The target is a RapZ C-terminal domain-containing protein from Actinomycetes, or possibly one domain of it: MTTDTTTSYHLELPGELIRFRIESFGYLHTGGAAPEAADLVLDVRHALKDPHVAPELRQLTGRDAAVRANVLRQPGAGDLVAGVVATALALRPSADARSMLVHVAIGCQGGRHRSVVLATEVAARLFAAGFGVHVQHSHLDRPVVAR

The starting binder is an antibody Fv: VH: EVQLQESGPSLVKPSQTLSLTCSVTGDSITRGDWSWIRKFPGNKLEYMGYIRNNGYTYYHPSLKSRISITRDTSKNQYYLQLNSVTTEDTATYYCASLSKNVWGAGTTVTVSS VL: DIVLTQSPATLSVTPGDSVSLSCRASQSITVFLHWYQQKSHESPRLLIKYAKVLQSGIPSRFSGSGSGTDFTLSINSVETEDFGMYFCQQDYDRSLTFGGGTKLEIK

A model of the two together, with the target as the first chain:
Amino acid sequence: MTTDTTTSYHLELPGELIRFRIESFGYLHTGGAAPEAADLVLDVRHALKDPHVAPELRQLTGRDAAVRANVLRQPGAGDLVAGVVATALALRPSADARSMLVHVAIGCQGGRHRSVVLATEVAARLFAAGFGVHVQHSHLDRPVVAR
Amino acid sequence: EVQLQESGPSLVKPSQTLSLTCSVTGDSITRGDWSWIRKFPGNKLEYMGYIRNNGYTYYHPSLKSRISITRDTSKNQYYLQLNSVTTEDTATYYCASLSKNVWGAGTTVTVSS
Amino acid sequence: DIVLTQSPATLSVTPGDSVSLSCRASQSITVFLHWYQQKSHESPRLLIKYAKVLQSGIPSRFSGSGSGTDFTLSINSVETEDFGMYFCQQDYDRSLTFGGGTKLEIK
């Protein structure tokens, strides 16, 4: 693991290949499109309230404990995490096609709050289940966009 | 092989600005995140903040009003400035890249009149 | 800040004993807990990443376990070279924090 950063890192186990790529992104930064190669896309722009509207959370990110708490306490957040984990596991290739990985993309408007929190939780659960995971937060470092 | 080396004064007077340099060899500071960490007498470690490959900085909230982390990519160096120091800022200061698991040897700074 | 509380503060043992060091987080940090060793006059040395991943060059007598809020570093049959300070560190929050440390010392 030679090039991990806060926006791109690997949860690896000895002797195991990376089986999942979990990406967070912001629709503001993609012109409204999800990543082209994703096997599963979750769009939470409407299902979860945007922490950006709270002044004390606006300049924070999904790397901050207060933002994580704000997102994860919302009704449905836990079910979304569980559903994505279950679906990602179901999308795993058979033993004969084990070289393929599952790419999960989770999007919110800015890609700094909701999607980052959910991607982190999904990745942690897949790793706890015994799988190697690459995490990418594609827009975590983007400036706050006025809305 | 990535190596980090701290340099700067070993003694600073209260109310002055503490300035340290981290010289990096074996990798470019435009790759990864580069941190400052300090260890107080009594063996307590405090994470101070980082500068990211794109120049974005993060500072621990307890230091945010006093700390600045900057870089000079042409010299492959990054810097710590800590304003308005008191004797409670006496510590061993480390530069580090935590994701690369590399630390400098540390430099001890005493704040004393 | 996420507070990491390490216990005990000091652990006095005889070489050959097996020991466990505790780190408790003030909120869930999932698996984003790392363990360091620091001996006198040395920089911290990473032992374990992500609660349980033993790092290259670290003896197999070291192991880690836990997730969420409760984490354990175990040393099976302590050797004289193992005495020193042990710190847990979280990066779940970008305001990274360290535990207060456990001093492992000879009895």
């Amino acid at each position: 693991m030679t090039t991990d950063t806060t926006t791109s890192y690997h949860l690896e186990l000895p002797g195991e290949l990376i089986r999942f790529r979990i990406e967070s992104f912001g629709y503001l930064h993609t012109g409204g499109a999800a990543p082209e190669a994703a096997d599963l896309v979750l769009d939470v722009r409407h299902a979860l309230k945007d922490p950006h509207v709270a002044p004390e959370l606006r300049q924070l990110t999904g790397r901050d404990a207060a933002v994580r708490a704000n997102v994860l306490r919302q009704p449905g957040a836990g079910d979304l995490v569980a559903g994505v984990v279950a679906t990602a596991l179901a999308l795993r290739p058979s033993a004969d096609a084990r070289s393929m990985l599952v790419h999960v993309a989770i999007g919110c408007q800015g890609g700094r709050h909701r999607s980052v929190v959910l991607a982190t939780e999904v990745a942690a659960r897949l790793f706890a289940a015994g799988f190697g995971v690459h995490v990418q937060h594609s827009h975590l470092d983007r400036p706050v966009v006025a809305r | 092989e990535v190596q980090l080396q701290e340099s700067g004064p070993s003694l600073v007077k209260p109310s002055q600005t503490l300035s340290l340099t981290c010289s990096v060899t074996g990798d470019s500071i435009t790759r990864g995140d580069w941190s400052w960490i300090r260890k107080f007498p009594g063996n307590k470690l405090e994470y101070m903040g980082y500068i990211r490959n794109n120049g974005y900085t993060y500072y621990h909230p307890s230091l945010k009003s006093r700390i600045s982390i900057t870089r000079d990519t042409s010299k492959n160096q990054y810097y710590l400035q800590l304003n308005s120091v008191t004797t409670e800022d006496t510590a061993t200061y480390y530069c580090a890249s935590l994701s690369k698991n590399v630390w400098g040897a540390g430099t001890t700074v005493t704040v004393s009149s | 800040d996420i507070v990491l509380t390490q216990s005990p503060a000091t652990l006095s043992v005889t070489p050959g004993d097996s020991v466990s060091l505790s780190c408790r987080a003030s909120q869930s940090i999932t698996v984003f807990l790392h363990w360091y060793q620091q001996k006198s006059h040395e920089s911290p040395r990473l032992l374990i990443k992500y609660a349980k991943v033993l790092q290259s060059g670290i003896p197999s007598r070291f192991s880690g376990s836990g997730s969420g809020t409760d984490f354990t570093l175990s040393i099976n049959s302590v050797e004289t070279e193992d005495f020193g300070m042990y710190f847990c560190q979280q990066d779940y929050d970008r305001s990274l924090t360290f535990g207060g440390g456990t001093k492992l010392e000879i009895k």

Numbering is sequential along each chain, and every effect on binding described here, like every structure, comes from computation rather than experiment.

The site mixes hydrophobic and charged surfaces. The light chain lies against target Y9, L11, T120 and F127, and its CDR-L3 loop reaches target R63, D64, R68 and E121. The heavy chain meets target D4 and T6 near the N-terminus, and D141 in another loop. Each variant builds on the best design so far, called the parent sequence.

The first variant combines heavy-chain R52Y and light-chain Y50P. The arginine hydrogen-bonds to target T6 and forms a salt bridge with D141, while the tyrosine rests on target L11 and F127. Together, the swaps are predicted to impair binding. The variant cannot be placed reliably on the target, but losing either the charge pair or the aromatic contact could be responsible.

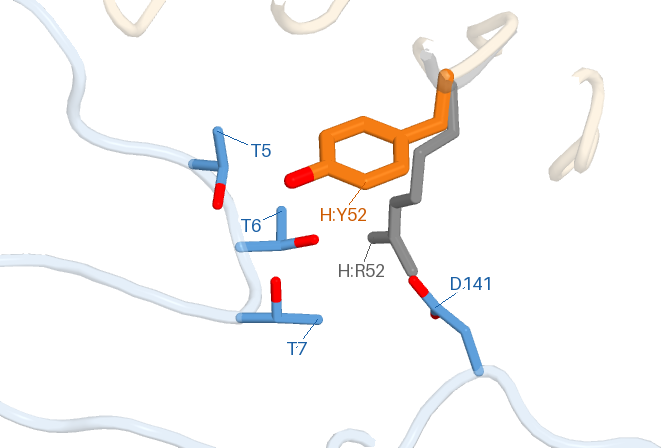
Heavy-chain R52Y is overlaid on the parent's pose, with the old side chain gray, the new one orange and target T5, T6, T7 and D141 blue. These views use one predicted model apiece and draw its polar contacts as dashes; the description keeps to bonds found in a majority of the models.

Next come heavy-chain N54L and light-chain Y50K. The asparagine only grazes target D141, and the tyrosine covers target L11 and F127. This pair is predicted to impair binding, and its contacts are uncertain. Lysine seems a poor match for a hydrophobic patch, though the leucine may also contribute.

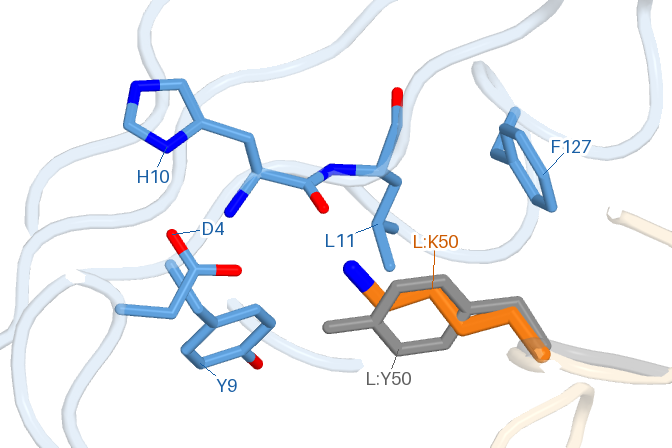
Light-chain Y50K is overlaid on the parent's pose near target Y9, L11 and F127.

Light-chain D93W replaces an aspartate that hydrogen-bonds to the backbone of target A65 and sits near the similarly charged D64. The prediction is impaired binding. No dependable pose emerges, but tryptophan's bulk may cost more than relieving the repulsion gains.

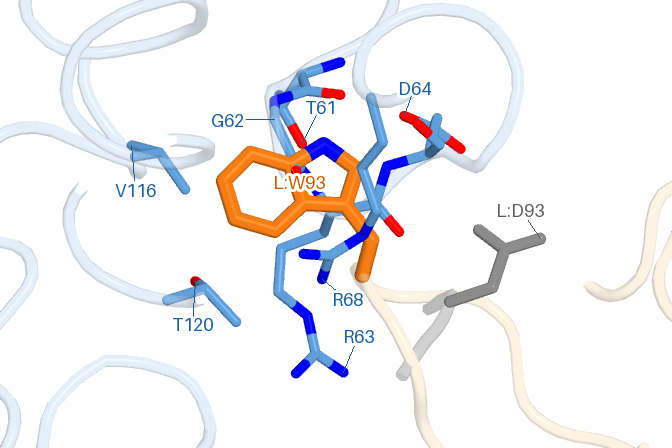
Light-chain D93W is overlaid on the parent's pose beside target R63, D64 and R68.

Light-chain R94E reverses a charge. The arginine lies against target R63 and D64, with a backbone hydrogen bond to the former and a salt bridge to the latter. The swap is predicted to improve binding greatly, and it enters the parent sequence. Glutamate keeps the backbone bond and now forms its salt bridge with target R63, although light-chain D93 loses its bond to target A65. A residue held this close to an arginine is probably better off negative.

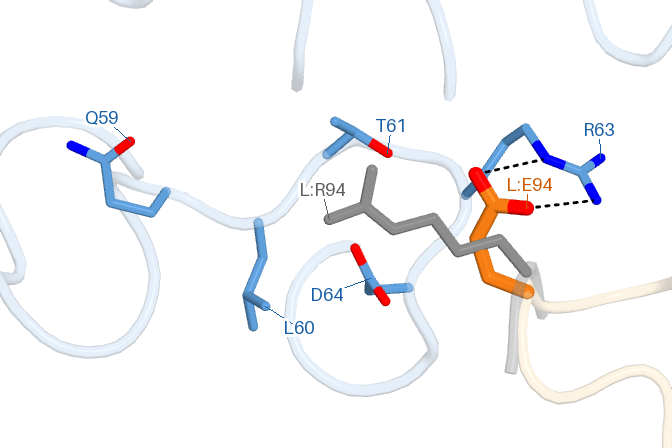
Light-chain R94E is shown with target R63 and D64.

Heavy-chain D33S is paired with light-chain V31T. The aspartate hydrogen-bonds to the backbone of target T6, and the valine touches target A124 and F127. Binding is predicted to be severely impaired, with no trustworthy pose. Serine may be too short to keep the bond, or threonine too polar for its neighbours.

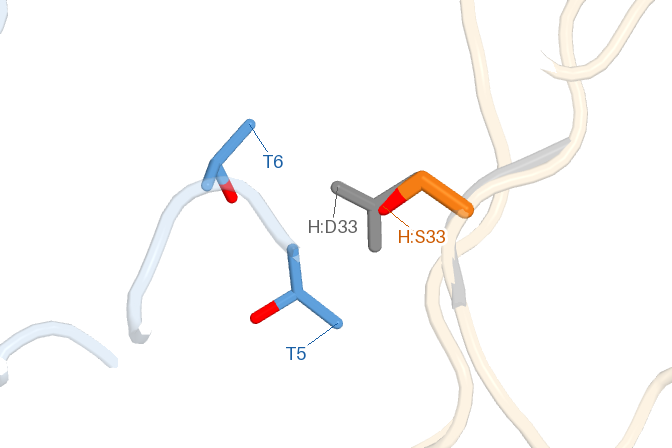
Heavy-chain D33S is overlaid on the parent's pose next to target T5 and T6.

Heavy-chain Y50F removes the hydroxyl from a tyrosine that only brushes target T6. It is predicted to impair binding sharply. The variant's placement is uncertain, and such a faint contact does not explain the loss.

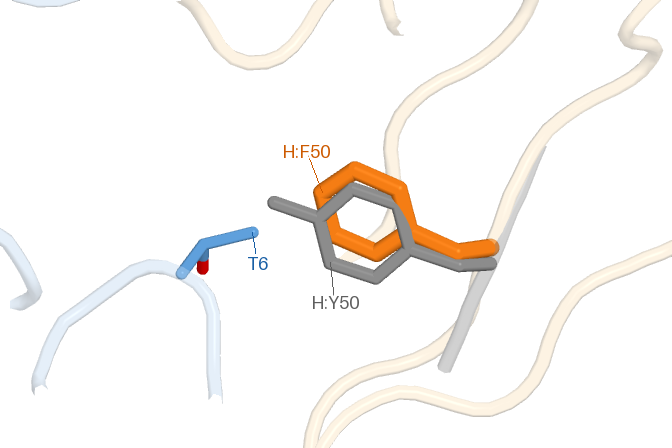
Heavy-chain Y50F is overlaid on the parent's pose near target T6.

Light-chain Y92P and D93R change adjacent residues. The tyrosine leans on target R68, bonds to it through the backbone and hydrogen-bonds to E121. The aspartate now just skims target R63, D64 and A65. The combination is predicted to impair binding greatly.

The new arginine forms a salt bridge with target D4, touches T6 and Y9, and makes a backbone hydrogen bond with R63. Proline, however, has almost no contact, and light-chain E94 no longer nestles against target R63. The gains apparently fail to cover the losses.

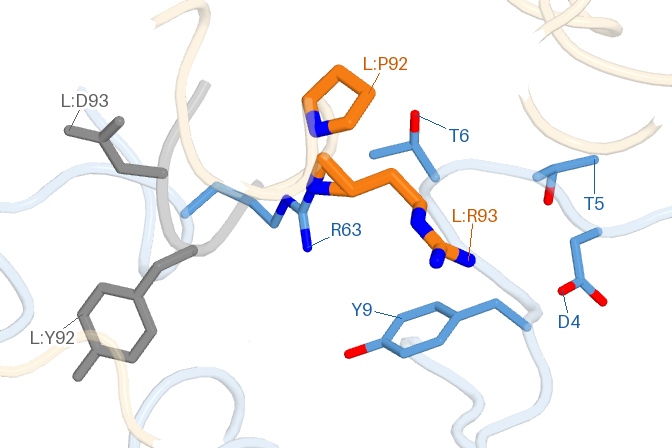
Light-chain Y92P and D93R appear with target D4, T6, Y9 and R63, with the parent overlaid on the variant's pose.

Another variant joins heavy-chain R52H to light-chain Y92E. The arginine pairs with target D141, and the tyrosine engages target R68 and E121. The swaps are predicted to impair binding heavily, leaving no clear pose. Mostly neutral histidine would struggle to keep the salt bridge, and glutamate might be repelled by target E121.

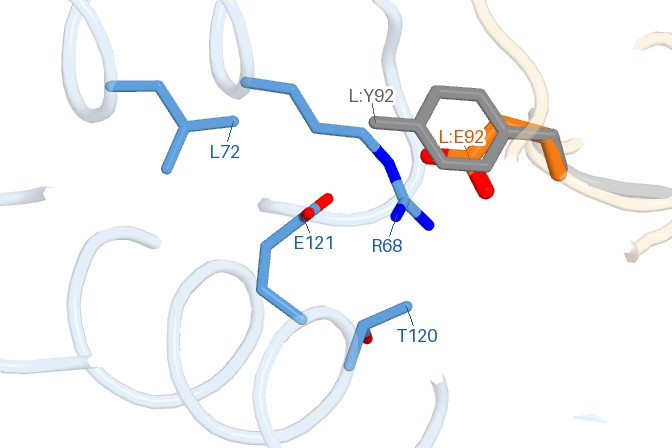
Light-chain Y92E is overlaid on the parent's pose among target R68, T120 and E121.

Light-chain V31I and Y92Q alter the valine on target A124 and F127 and the tyrosine on target R68 and E121. A large impairment of binding is predicted. The new contacts are unclear, but isoleucine might crowd the helix, and glutamine lacks the ring's broad surface.

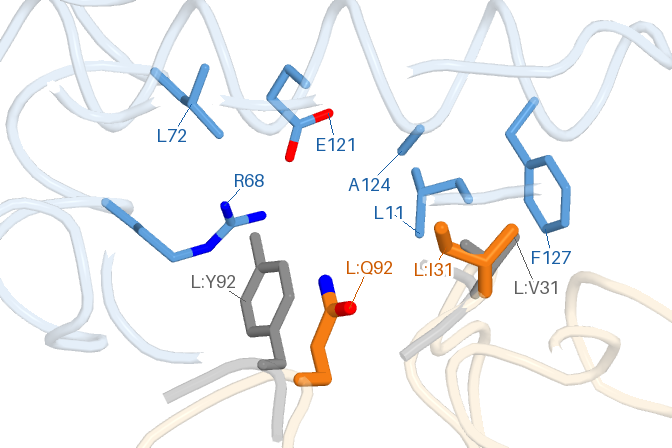
Light-chain V31I and Y92Q are shown with target R68, E121, A124 and F127.

Heavy-chain Y50F and light-chain Y92D replace, respectively, the tyrosine grazing target T6 and the one holding target R68 and E121. They are predicted to impair binding severely, and the pose is unresolved. The heavy-chain swap did similar damage alone, so this says little about the aspartate.

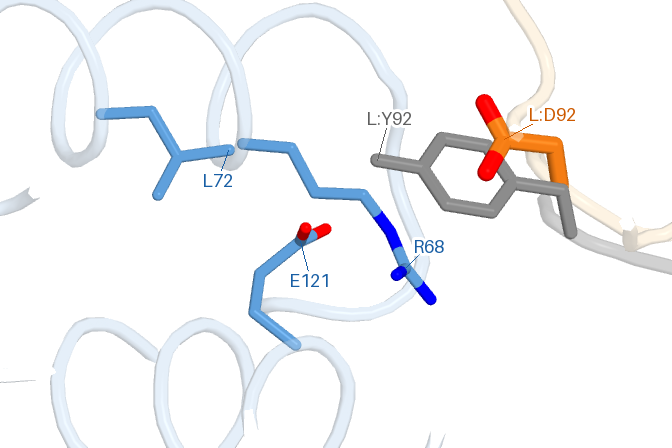
Light-chain Y92D is overlaid on the parent's pose beside target R68, L72 and E121.

Light-chain K52R comes with light-chain S95A. The lysine lies against target F127, while the serine has no lasting target contact. The pair is predicted to improve binding, and both swaps join the parent sequence.

Arginine still touches target F127 and adds a hydrogen bond to its backbone. Alanine stays out of steady contact, but nearby light-chain D93 regains its bond to target A65, again close to D64. Arginine's reach, a subtle change in CDR-L3, or both could explain the gain.

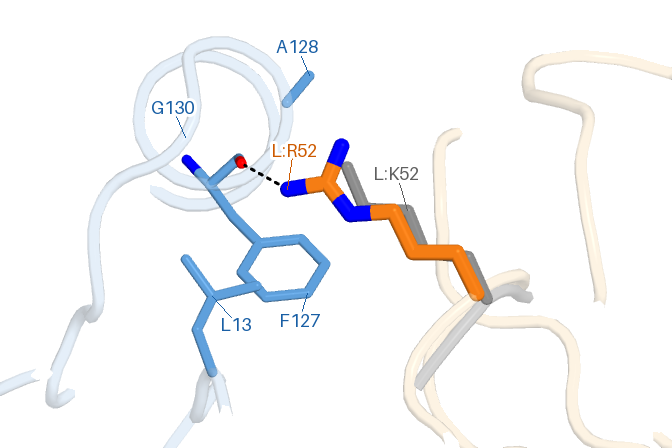
Light-chain K52R is shown with target L13, F127 and G130.

Light-chain F32M replaces a ring that sits against target Y9 and T120. This swap is predicted to impair binding greatly. Methionine makes only glancing contact with target T120 and the antibody shifts, suggesting that the rigid ring helps seat it.

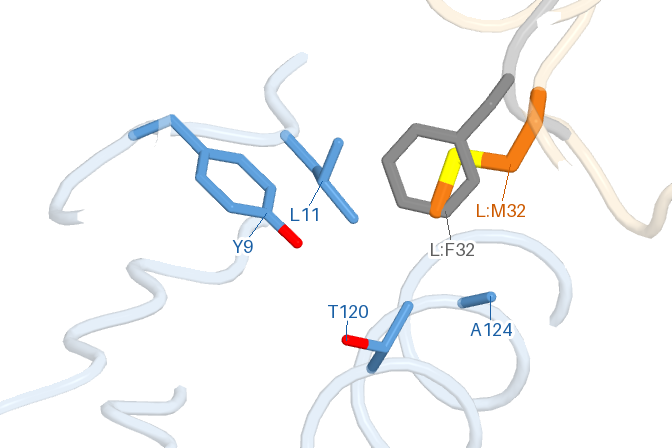
Light-chain F32M is shown with target Y9, L11, T120 and A124.

Heavy-chain Y50G and light-chain V53I remove the tyrosine brushing target T6 and enlarge a valine touching target P14 and F127. They are predicted to improve binding, and the parent sequence takes both.

Glycine makes no steady contact, and isoleucine keeps valine's partners, perhaps filling the space better. Elsewhere, light-chain D91 regains a backbone hydrogen bond with target R63, and light-chain Y92 adds a hydrogen bond to target R68. Removing the heavy-chain ring might let the interface settle, but neither swap is tested alone, and the contacts do not show why glycine is tolerated where phenylalanine is not.

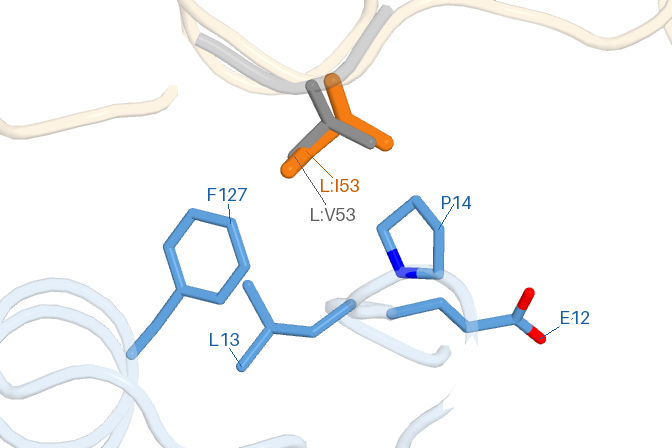
Light-chain V53I is shown with target P14 and F127.

Light-chain F32Y and E94R change the ring on target Y9 and T120 and the glutamate paired with target R63. Binding is predicted to be strongly impaired. Tyrosine keeps the ring's contacts and hydrogen-bonds to target Y9, while arginine moves the salt bridge back to target D64. Heavy-chain D33 loses contact with target T5, and light-chain Y92 loses its added bond to target R68. Given the earlier result for light-chain R94E alone, the reversal is the likelier cause.

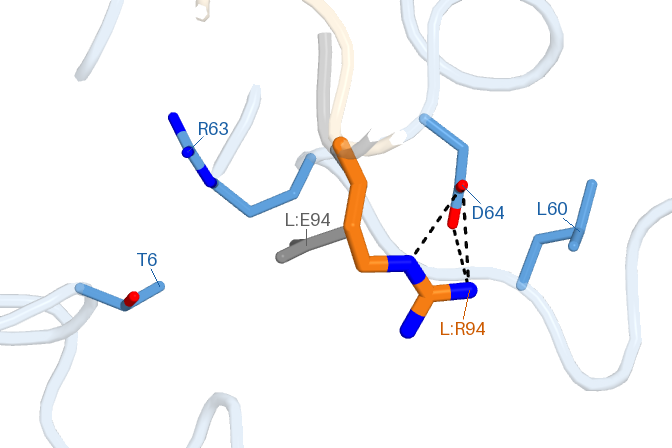
Light-chain E94R is shown with target T6, R63 and D64.

Light-chain Y92T replaces a tyrosine that now hydrogen-bonds to target R68 and E121 and rests against R68 and T120. On its own, it is predicted to impair binding greatly. There is no reliable pose to inspect, but threonine is probably too short to span these partners.

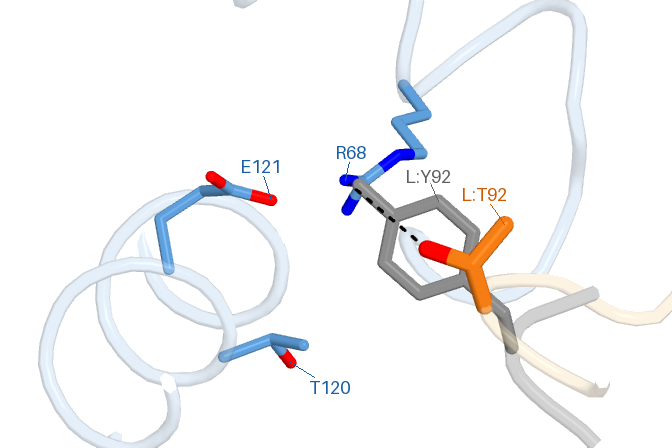
Light-chain Y92T is shown with target R68, T120 and E121.

Heavy-chain D33H accompanies light-chain F32L. The aspartate touches target T5 and hydrogen-bonds to the backbone and side chain of T6, while the phenylalanine meets target Y9 and T120. These swaps are predicted to impair binding sharply, with uncertain placement. Histidine may disrupt the hydrogen bonds, and leucine, like methionine, lacks a flat ring.

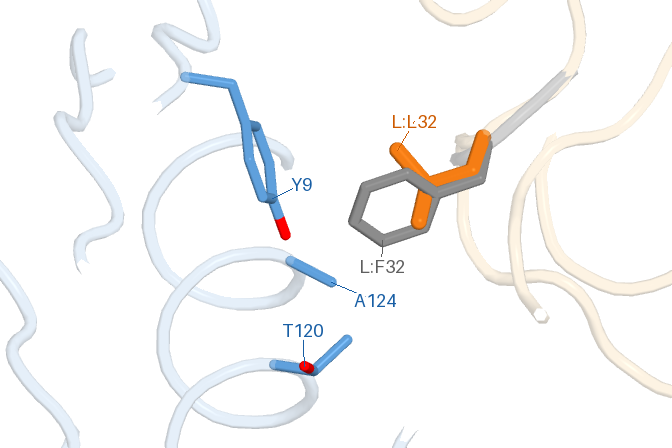
Light-chain F32L is overlaid on the parent's pose near target Y9, T120 and A124.

Heavy-chain Y56F takes the hydroxyl off a tyrosine lying against target D141. Predicted binding is essentially unchanged, so the parent sequence stays. Phenylalanine makes the same contact, suggesting that the hydroxyl adds little.

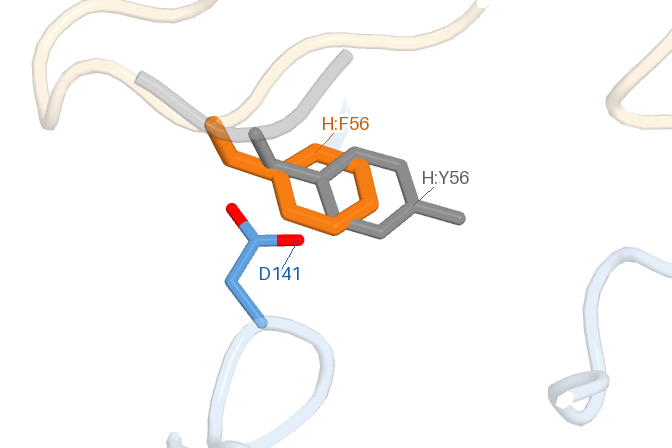
Heavy-chain Y56F is shown with target D141.

The best design overall carries heavy-chain Y50G and light-chain K52R, V53I, R94E and S95A. It is predicted to bind far better than the starting antibody, with a confidently modelled interface.

Its sequence is: VH: EVQLQESGPSLVKPSQTLSLTCSVTGDSITRGDWSWIRKFPGNKLEYMGGIRNNGYTYYHPSLKSRISITRDTSKNQYYLQLNSVTTEDTATYYCASLSKNVWGAGTTVTVSS VL: DIVLTQSPATLSVTPGDSVSLSCRASQSITVFLHWYQQKSHESPRLLIKYARILQSGIPSRFSGSGSGTDFTLSINSVETEDFGMYFCQQDYDEALTFGGGTKLEIK

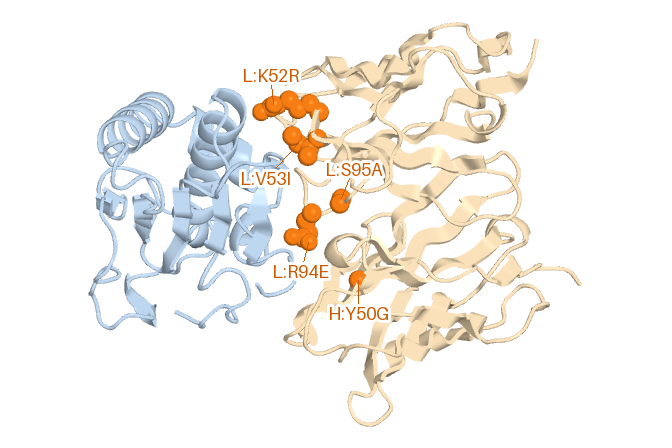
The final complex shows the target in pale blue and the antibody in pale orange, with side chains that differ from the start as orange spheres.

Against this target, the predictions favor a glutamate at light-chain 94 to pair with target R63, a tyrosine at light-chain 92 to span target R68 and E121, and an aromatic ring at light-chain 32 against target Y9 and T120. Single swaps support each of these.

Paired swaps give more tentative preferences. Around target F127, the predictions favor hydrophobic contact from light-chain V31, Y50 and I53, with light-chain R52 reaching the target backbone. They also favor keeping heavy-chain D33 for target T6 and heavy-chain R52 for target D141. Heavy-chain 50 accepts glycine, at least alongside light-chain I53.

The changes to avoid are phenylalanine at heavy-chain 50, tryptophan at light-chain 93, a return to arginine at light-chain 94, and loss of the rings at light-chain 32, 50 or 92.